# Minibinder variants against a Corynebacterium matruchotii helix-turn-helix transcriptional regulator

Target, possibly a single domain of the regulator: MESPDLIALRRMLGRAIKQARVQAQLSQAEVARRMNVPQSWVSNVETAVRRIDVVEAWMLADILGVDLTDLRSFVMNDEDKNIDS

Starting minibinder, 74 residues: MSYDELLRRLEEKIREKYPPEMQERMIRVVRKIVEKMKKGKRFLDFLVALVEESIKEGVSDEVLLRVFNDVLRQ

The predicted pose of the binder on its target:
């Protein structure tokens, strides 16, 4: 079972991916095409319904014009220090 | 790229850029992390594990993540 902290981080990751996509001016359909997945796959990642592995995260980051360190920074930035510690 | 090749490239990059005493600690972390990747770990589990193992060895998880990123981008 996933911890509540990990679930919260997954939602933050989904929002970060959506923001990066919108900033790159790409539709979900365009990202899905490049990932070779259905559009719903992208929607589910952005809404935290679907989990991604490291390779998928790297491929998304590359498509969206960011890298893994950018994703880490959004998920683990200083504003998240109050994740129920 | 295979996980054995990934690990070899990570170790090579570490040996090129870091002093021997740091190399050993960094290599211990990346070996454990690649083992977890072989088991299909999700990205967030990978990040949490990277932070935890890096703290145990006294190395920067952010530095190691940059090494991962550099190797994967090639």
């Amino acid at each position: 079972m996933e911890s509540p902290d990990l679930i919260a981080l997954r939602r933050m990751l989904g929002r970060a991916i959506k923001q990066a996509r919108v900033q790159a001016q790409l539709s979900q359909a365009e990202v899905a095409r490049r990932m070779n997945v259905p559009q719903s796959w992208v929607s589910n990642v952005e809404t935290a319904v679907r989990r991604i592995d490291v390779v998928e995260a790297w491929m998304l980051a590359d498509i969206l014009g960011v890298d893994l360190t950018d994703l880490r920074s959004f998920v683990m930035n200083d504003e998240d220090k109050n994740i129920d510690s | 790229m295979s996980y054995d090749e990934l690990l070899r490239r990570l170790e090579e990059k570490i040996r090129e850029k870091y002093p021997p005493e740091m190399q050993e600690r960094m290599i211990r972390v990346v070996r454990k992390i690649v083992e977890k990747m072989k088991k299909g770990k999700r990205f967030l589990d990978f990040l949490v594990a990277l932070v935890e193992e890096s703290i145990k060895e006294g190395v920067s998880d952010e530095v190691l993540l940059r090494v991962f990123n550099d190797v994967l981008r090639q």

The site is largely helical, with target L13, I52, V54, A57, L68 and L71 surrounding binder F43, a loop residue. Binder helix 3 meets target L9, R10 and M76, helix 4 lies along target W58, T69 and R72, and binder R42 sits beside target R51. All structures and outcomes here are computed predictions; no binding has been measured.

## L72I

Checked in silico, L72I looks like a wash against the starting design. Leucine and isoleucine both rest against target W58 from helix 4, suggesting that this contact tolerates either shape. The starting design remains the current lead.

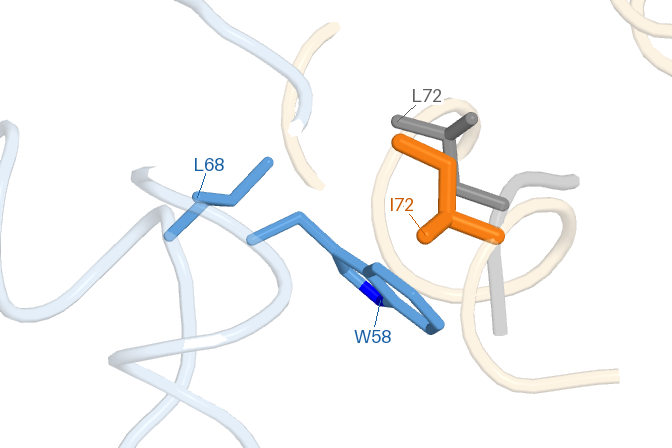
L72I near target W58 and L68, with the old side chain gray, the new one orange and target residues blue. In every panel, a dashed line is a polar contact in that particular model; the discussion ignores those that don't recur across predictions.

## F43W/N69H

Here F43W/N69H sharply lowers predicted binding. In the current lead, F43 fills a hydrophobic pocket and forms a backbone hydrogen bond with target I52, while binder N69 touches target D67. The mutant cannot be placed reliably. Tryptophan may be too bulky, but neither substitution can be blamed separately.

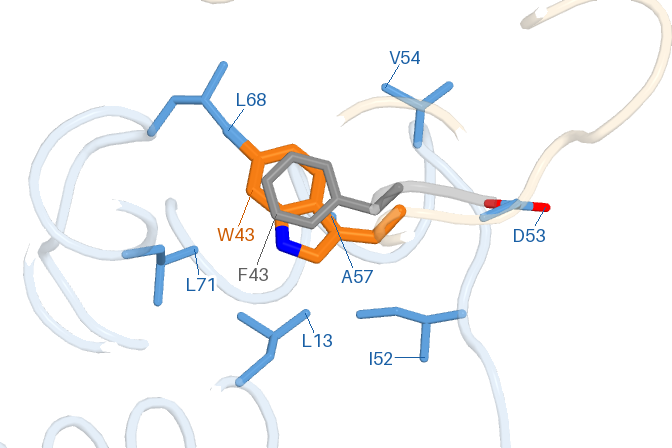
F43W among target L13, I52, V54, A57, L68 and L71.

## L65S/N69A

What L65S/N69A does to predicted binding is weaken it. Binder L65 normally lies against target L68, T69 and R72, and N69 against target D67. Shortening both plausibly costs helix 4 some packing, though there is no dependable model of the complex to confirm this.

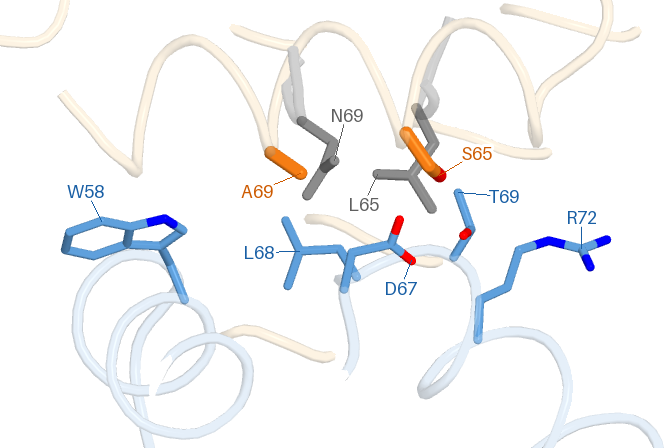
L65S/N69A beside target D67, L68, T69 and R72.

## F43L

Modelled alone, F43L looks like a downgrade, and its binding geometry is uncertain. Leucine keeps the hydrophobic character but probably cannot fill the space between target L13, I52 and L71 as the phenyl ring does.

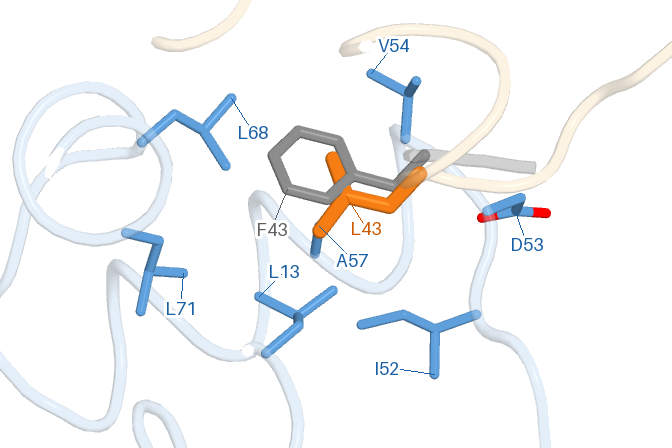
F43L with target L13, I52, V54, A57, L68 and L71.

## N69T

Here N69T lowers computed binding. The asparagine contacts target D67, whereas the threonine mutant has no trustworthy placement. Position 69 evidently matters by itself, although the contacts do not show why.

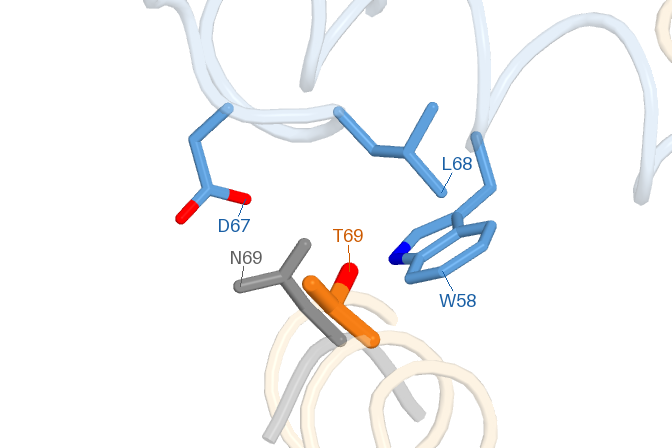
N69T near target W58, D67 and L68.

## D45E

The predicted effect of D45E is to strengthen binding. On helix 3, the aspartate only grazes target L6, and the glutamate only grazes target R51. A longer acid may better approach that positive charge, but such marginal contacts hardly explain the gain. This mutant becomes the current lead.

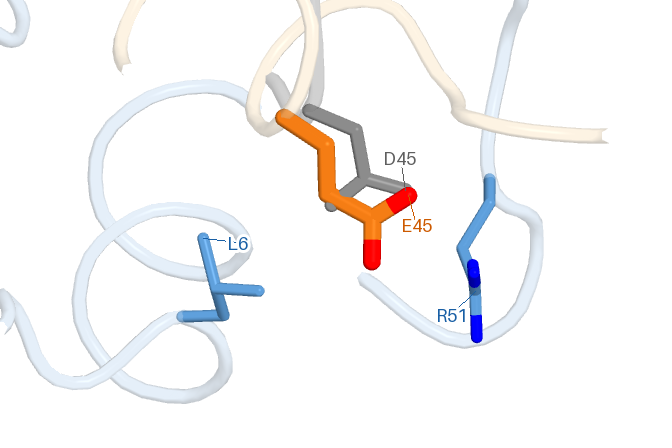
D45E with target L6 and R51.

## L44V

Tested in silico on the D45E background, L44V looks like an upgrade. Valine meets target L9, R10 and L13 just as leucine does, so the contacts leave the reason open; the smaller side chain may simply fit more easily. The current lead is now L44V/D45E.

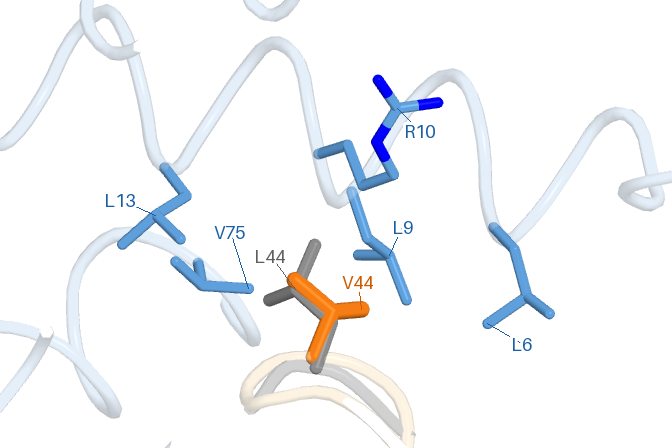
L44V beside target L9, R10 and L13.

## N69I

Here N69I reduces predicted binding. In the current lead, N69 hydrogen-bonds to target W58. Isoleucine instead leans on target L68, and binder F43 picks up target D53. The added packing apparently does not repay the lost polar interaction.

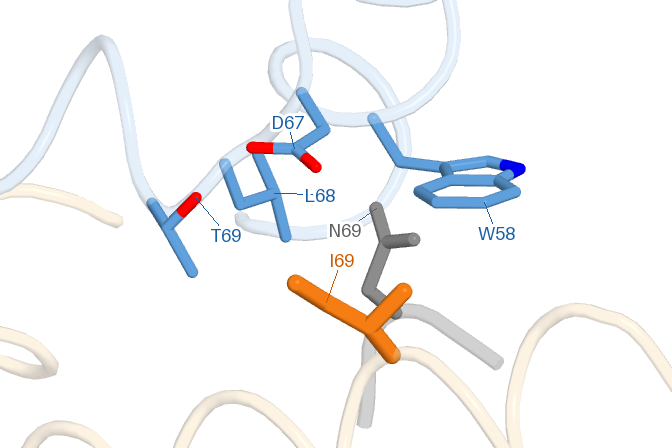
N69I near target W58, D67, L68 and T69.

## L47I

What L47I does to modelled binding is weaken it. This helix 3 residue keeps its contact with target R72 but exchanges target V75 for M76. Branching next to the backbone may suit this surface less well than leucine's shape.

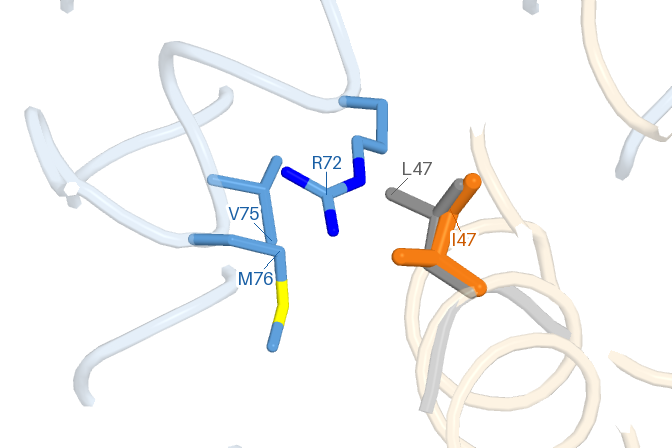
L47I facing target R72, V75 and M76.

## F43K

Checked computationally, F43K looks like a major downgrade. Lysine gives up the pocket and the backbone bond to target I52 for a salt bridge with target E56. The binder shifts: its Y3, E45 and V48 engage target D53, L6 and R51, respectively, while its R42 loses packing with target R51 and I52, and its V44 leaves target L9. The pocket probably cannot accommodate a charge.

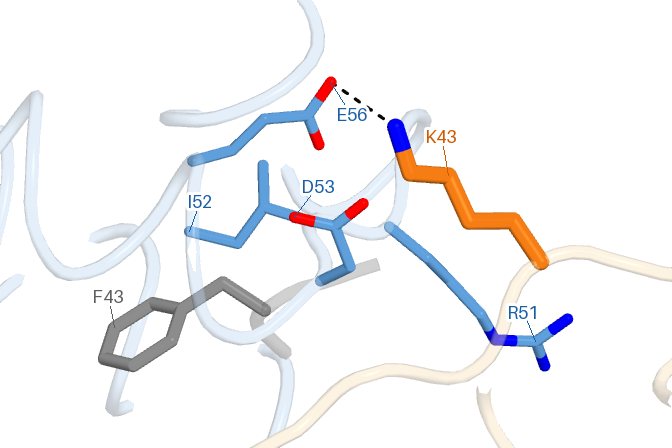
F43K with target R51, I52, D53 and E56, the old binder overlaid on the new pose.

## N69V

Here N69V lowers expected binding. As with isoleucine, contact with target L68 replaces the hydrogen bond to target W58, and binder F43 gains target D53. Threonine, isoleucine and valine all lack the amide and all branch near the backbone, so either feature could underlie their losses.

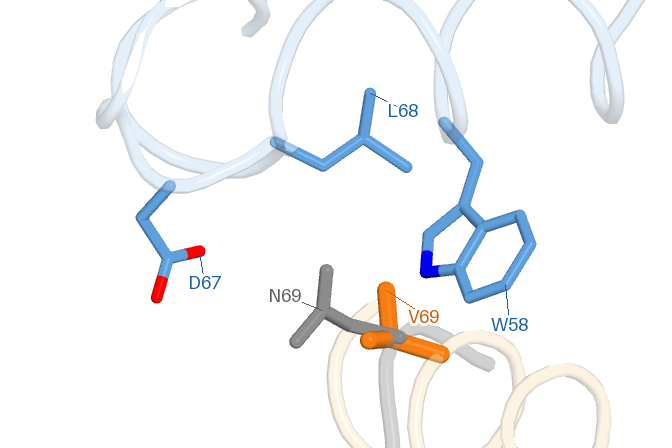
N69V beside target W58, D67 and L68.

## V44D

The computed effect of V44D is weaker binding. Aspartate forms salt bridges with target R10 and R51 and touches target L6 and L9, but loses valine's contact with target L13. Binder L47 also comes off target R72. The charge pairing seems insufficient to offset the lost hydrophobic packing.

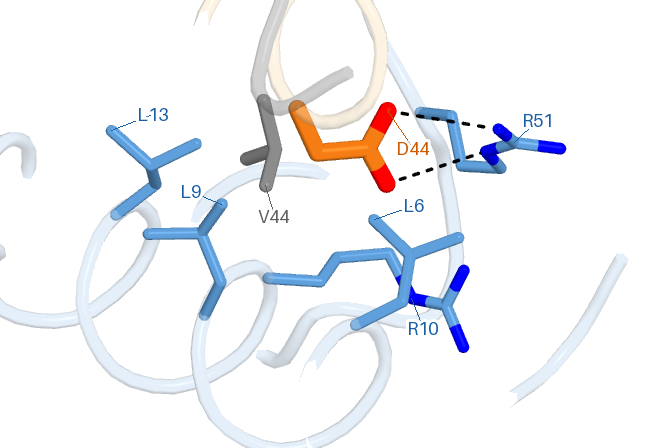
V44D among target L6, L9, R10, L13 and R51.

## L47N

In silico, L47N looks like a large step down. Where leucine lies against target R72 and V75, asparagine hydrogen-bonds to R72 and touches target M76. Binder N69 gains packing with target W58, but binder V44 loses target L13 and binder L65 loses target L68. A polar group here appears to loosen neighbouring hydrophobic contacts.

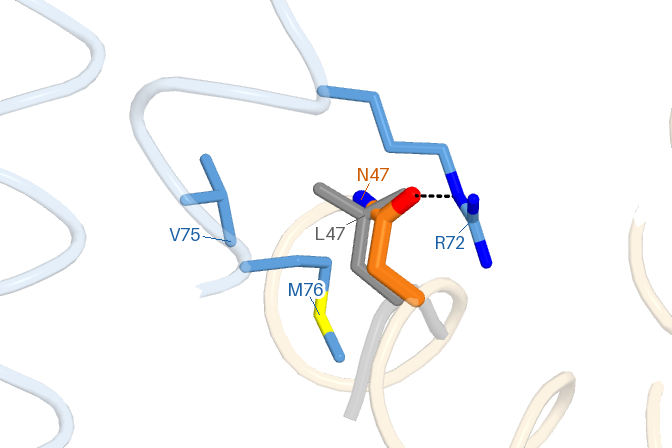
L47N with target R72, V75 and M76.

## R42D

Here R42D raises predicted binding. The loop arginine contacts target R51, I52 and D53, placing its positive charge close to that of R51. Aspartate stays against R51 and forms salt bridges with it and target R10, probably turning repulsion into attraction while leaving binder V44 in place. The current lead becomes R42D/L44V/D45E.

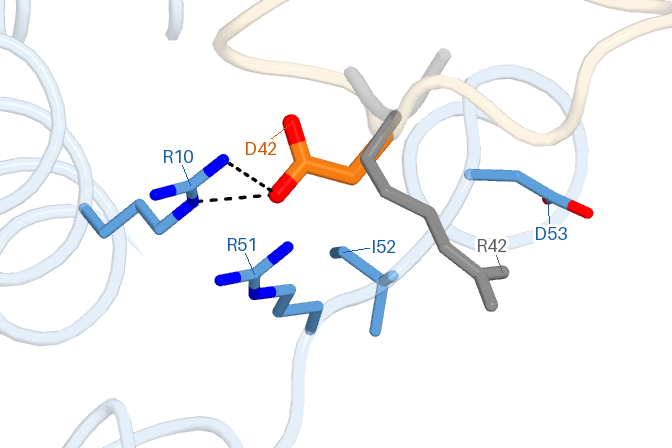
R42D near target R10, R51, I52 and D53.

## L65M

What L65M does to predicted binding is weaken it. Methionine retains target L68 and R72 but loses target T69. Its flexible, unbranched chain may fill this spot less snugly than leucine.

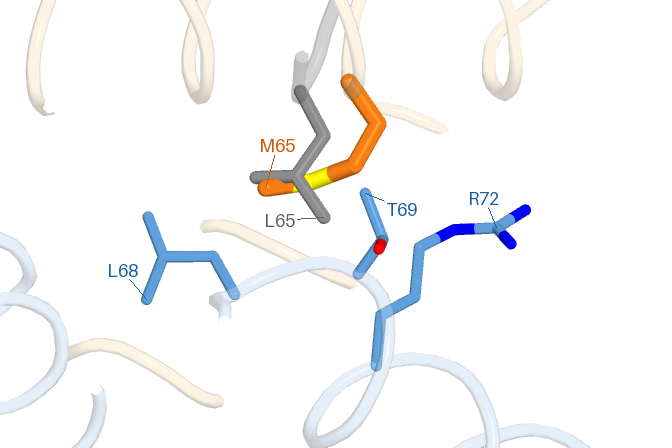
L65M beside target L68, T69 and R72.

## V44D/R73K

Checked in silico, V44D/R73K looks like a severe downgrade. Binder D44 again pairs with target R10 and loses target L13, while position 73 only brushes target W58 before and after. Binder N69 gains target D67, but the salt bridges from binder E45 to target R10 and binder E62 to target R72 disappear. Crowding binder D42, D44 and E45 together may explain why this loss exceeds that of V44D earlier, though R73K could contribute.

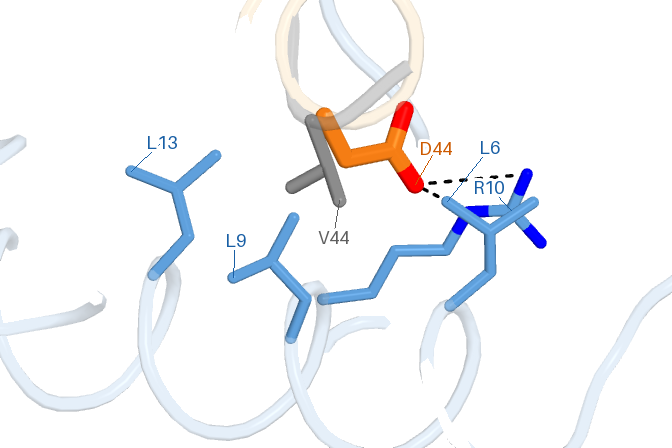
V44D with target L6, L9, R10 and L13.

## K41I/R73Q

Here K41I/R73Q raises computed binding. Loop position 41 has only glancing contact with target D53 as either residue. On helix 4, Q73 settles against target W58, which arginine scarcely reaches. That packing may help, as may shedding positive charge near an arginine-rich site, but neither substitution is tested alone. Both join the current lead.

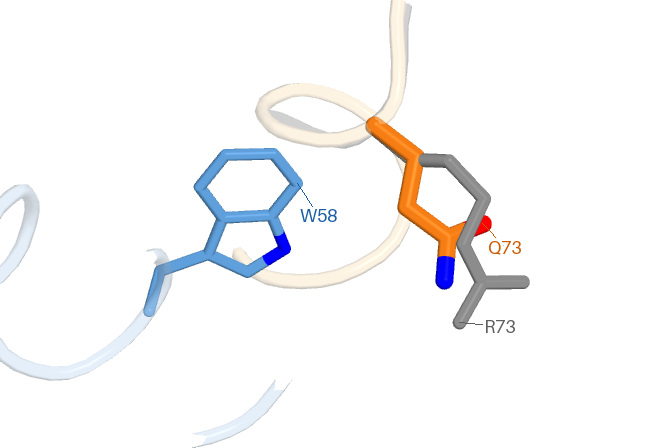
R73Q beside target W58.

## K41I/R42D/L44V/D45E/R73Q

The best design overall carries these five substitutions and ranks far above the start, with a confidently predicted interface.

Final sequence: MSYDELLRRLEEKIREKYPPEMQERMIRVVRKIVEKMKKGIDFVEFLVALVEESIKEGVSDEVLLRVFNDVLQQ

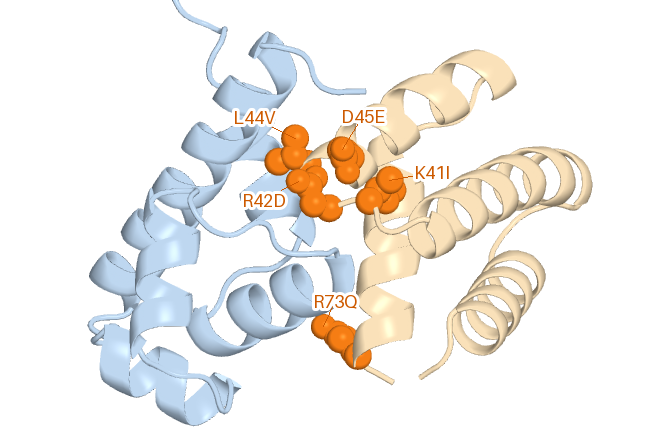
The final complex, with the target pale blue, the binder pale orange and side chains that differ from the start as orange spheres.

## What this target wants from a binder

The predictions favor a hydrophobic core built around binder F43, with its ring in the pocket and its backbone bonded to target I52. Around it, they prefer a compact valine at binder 44 against target L9 and L13, and leucines at binder 47 and 65 beside target R72. Binder 72 accepts leucine or isoleucine against target W58.

At the edges, they favor acids at binder 42 and 45, facing the basic patch of target R10 and R51. Asparagine is preferred at binder 69, where it hydrogen-bonds to target W58 or, in the final model, the backbone of target L68. Binder I41 and Q73 are supported only as a pair.

The predictions argue against a positive charge at binder 42, charged or polar replacements at 43, 44 and 47, and beta-branched residues at 69. Even the conservative hydrophobic swaps tried at 43, 47 and 65 cost predicted affinity, so shape appears to matter alongside hydrophobicity.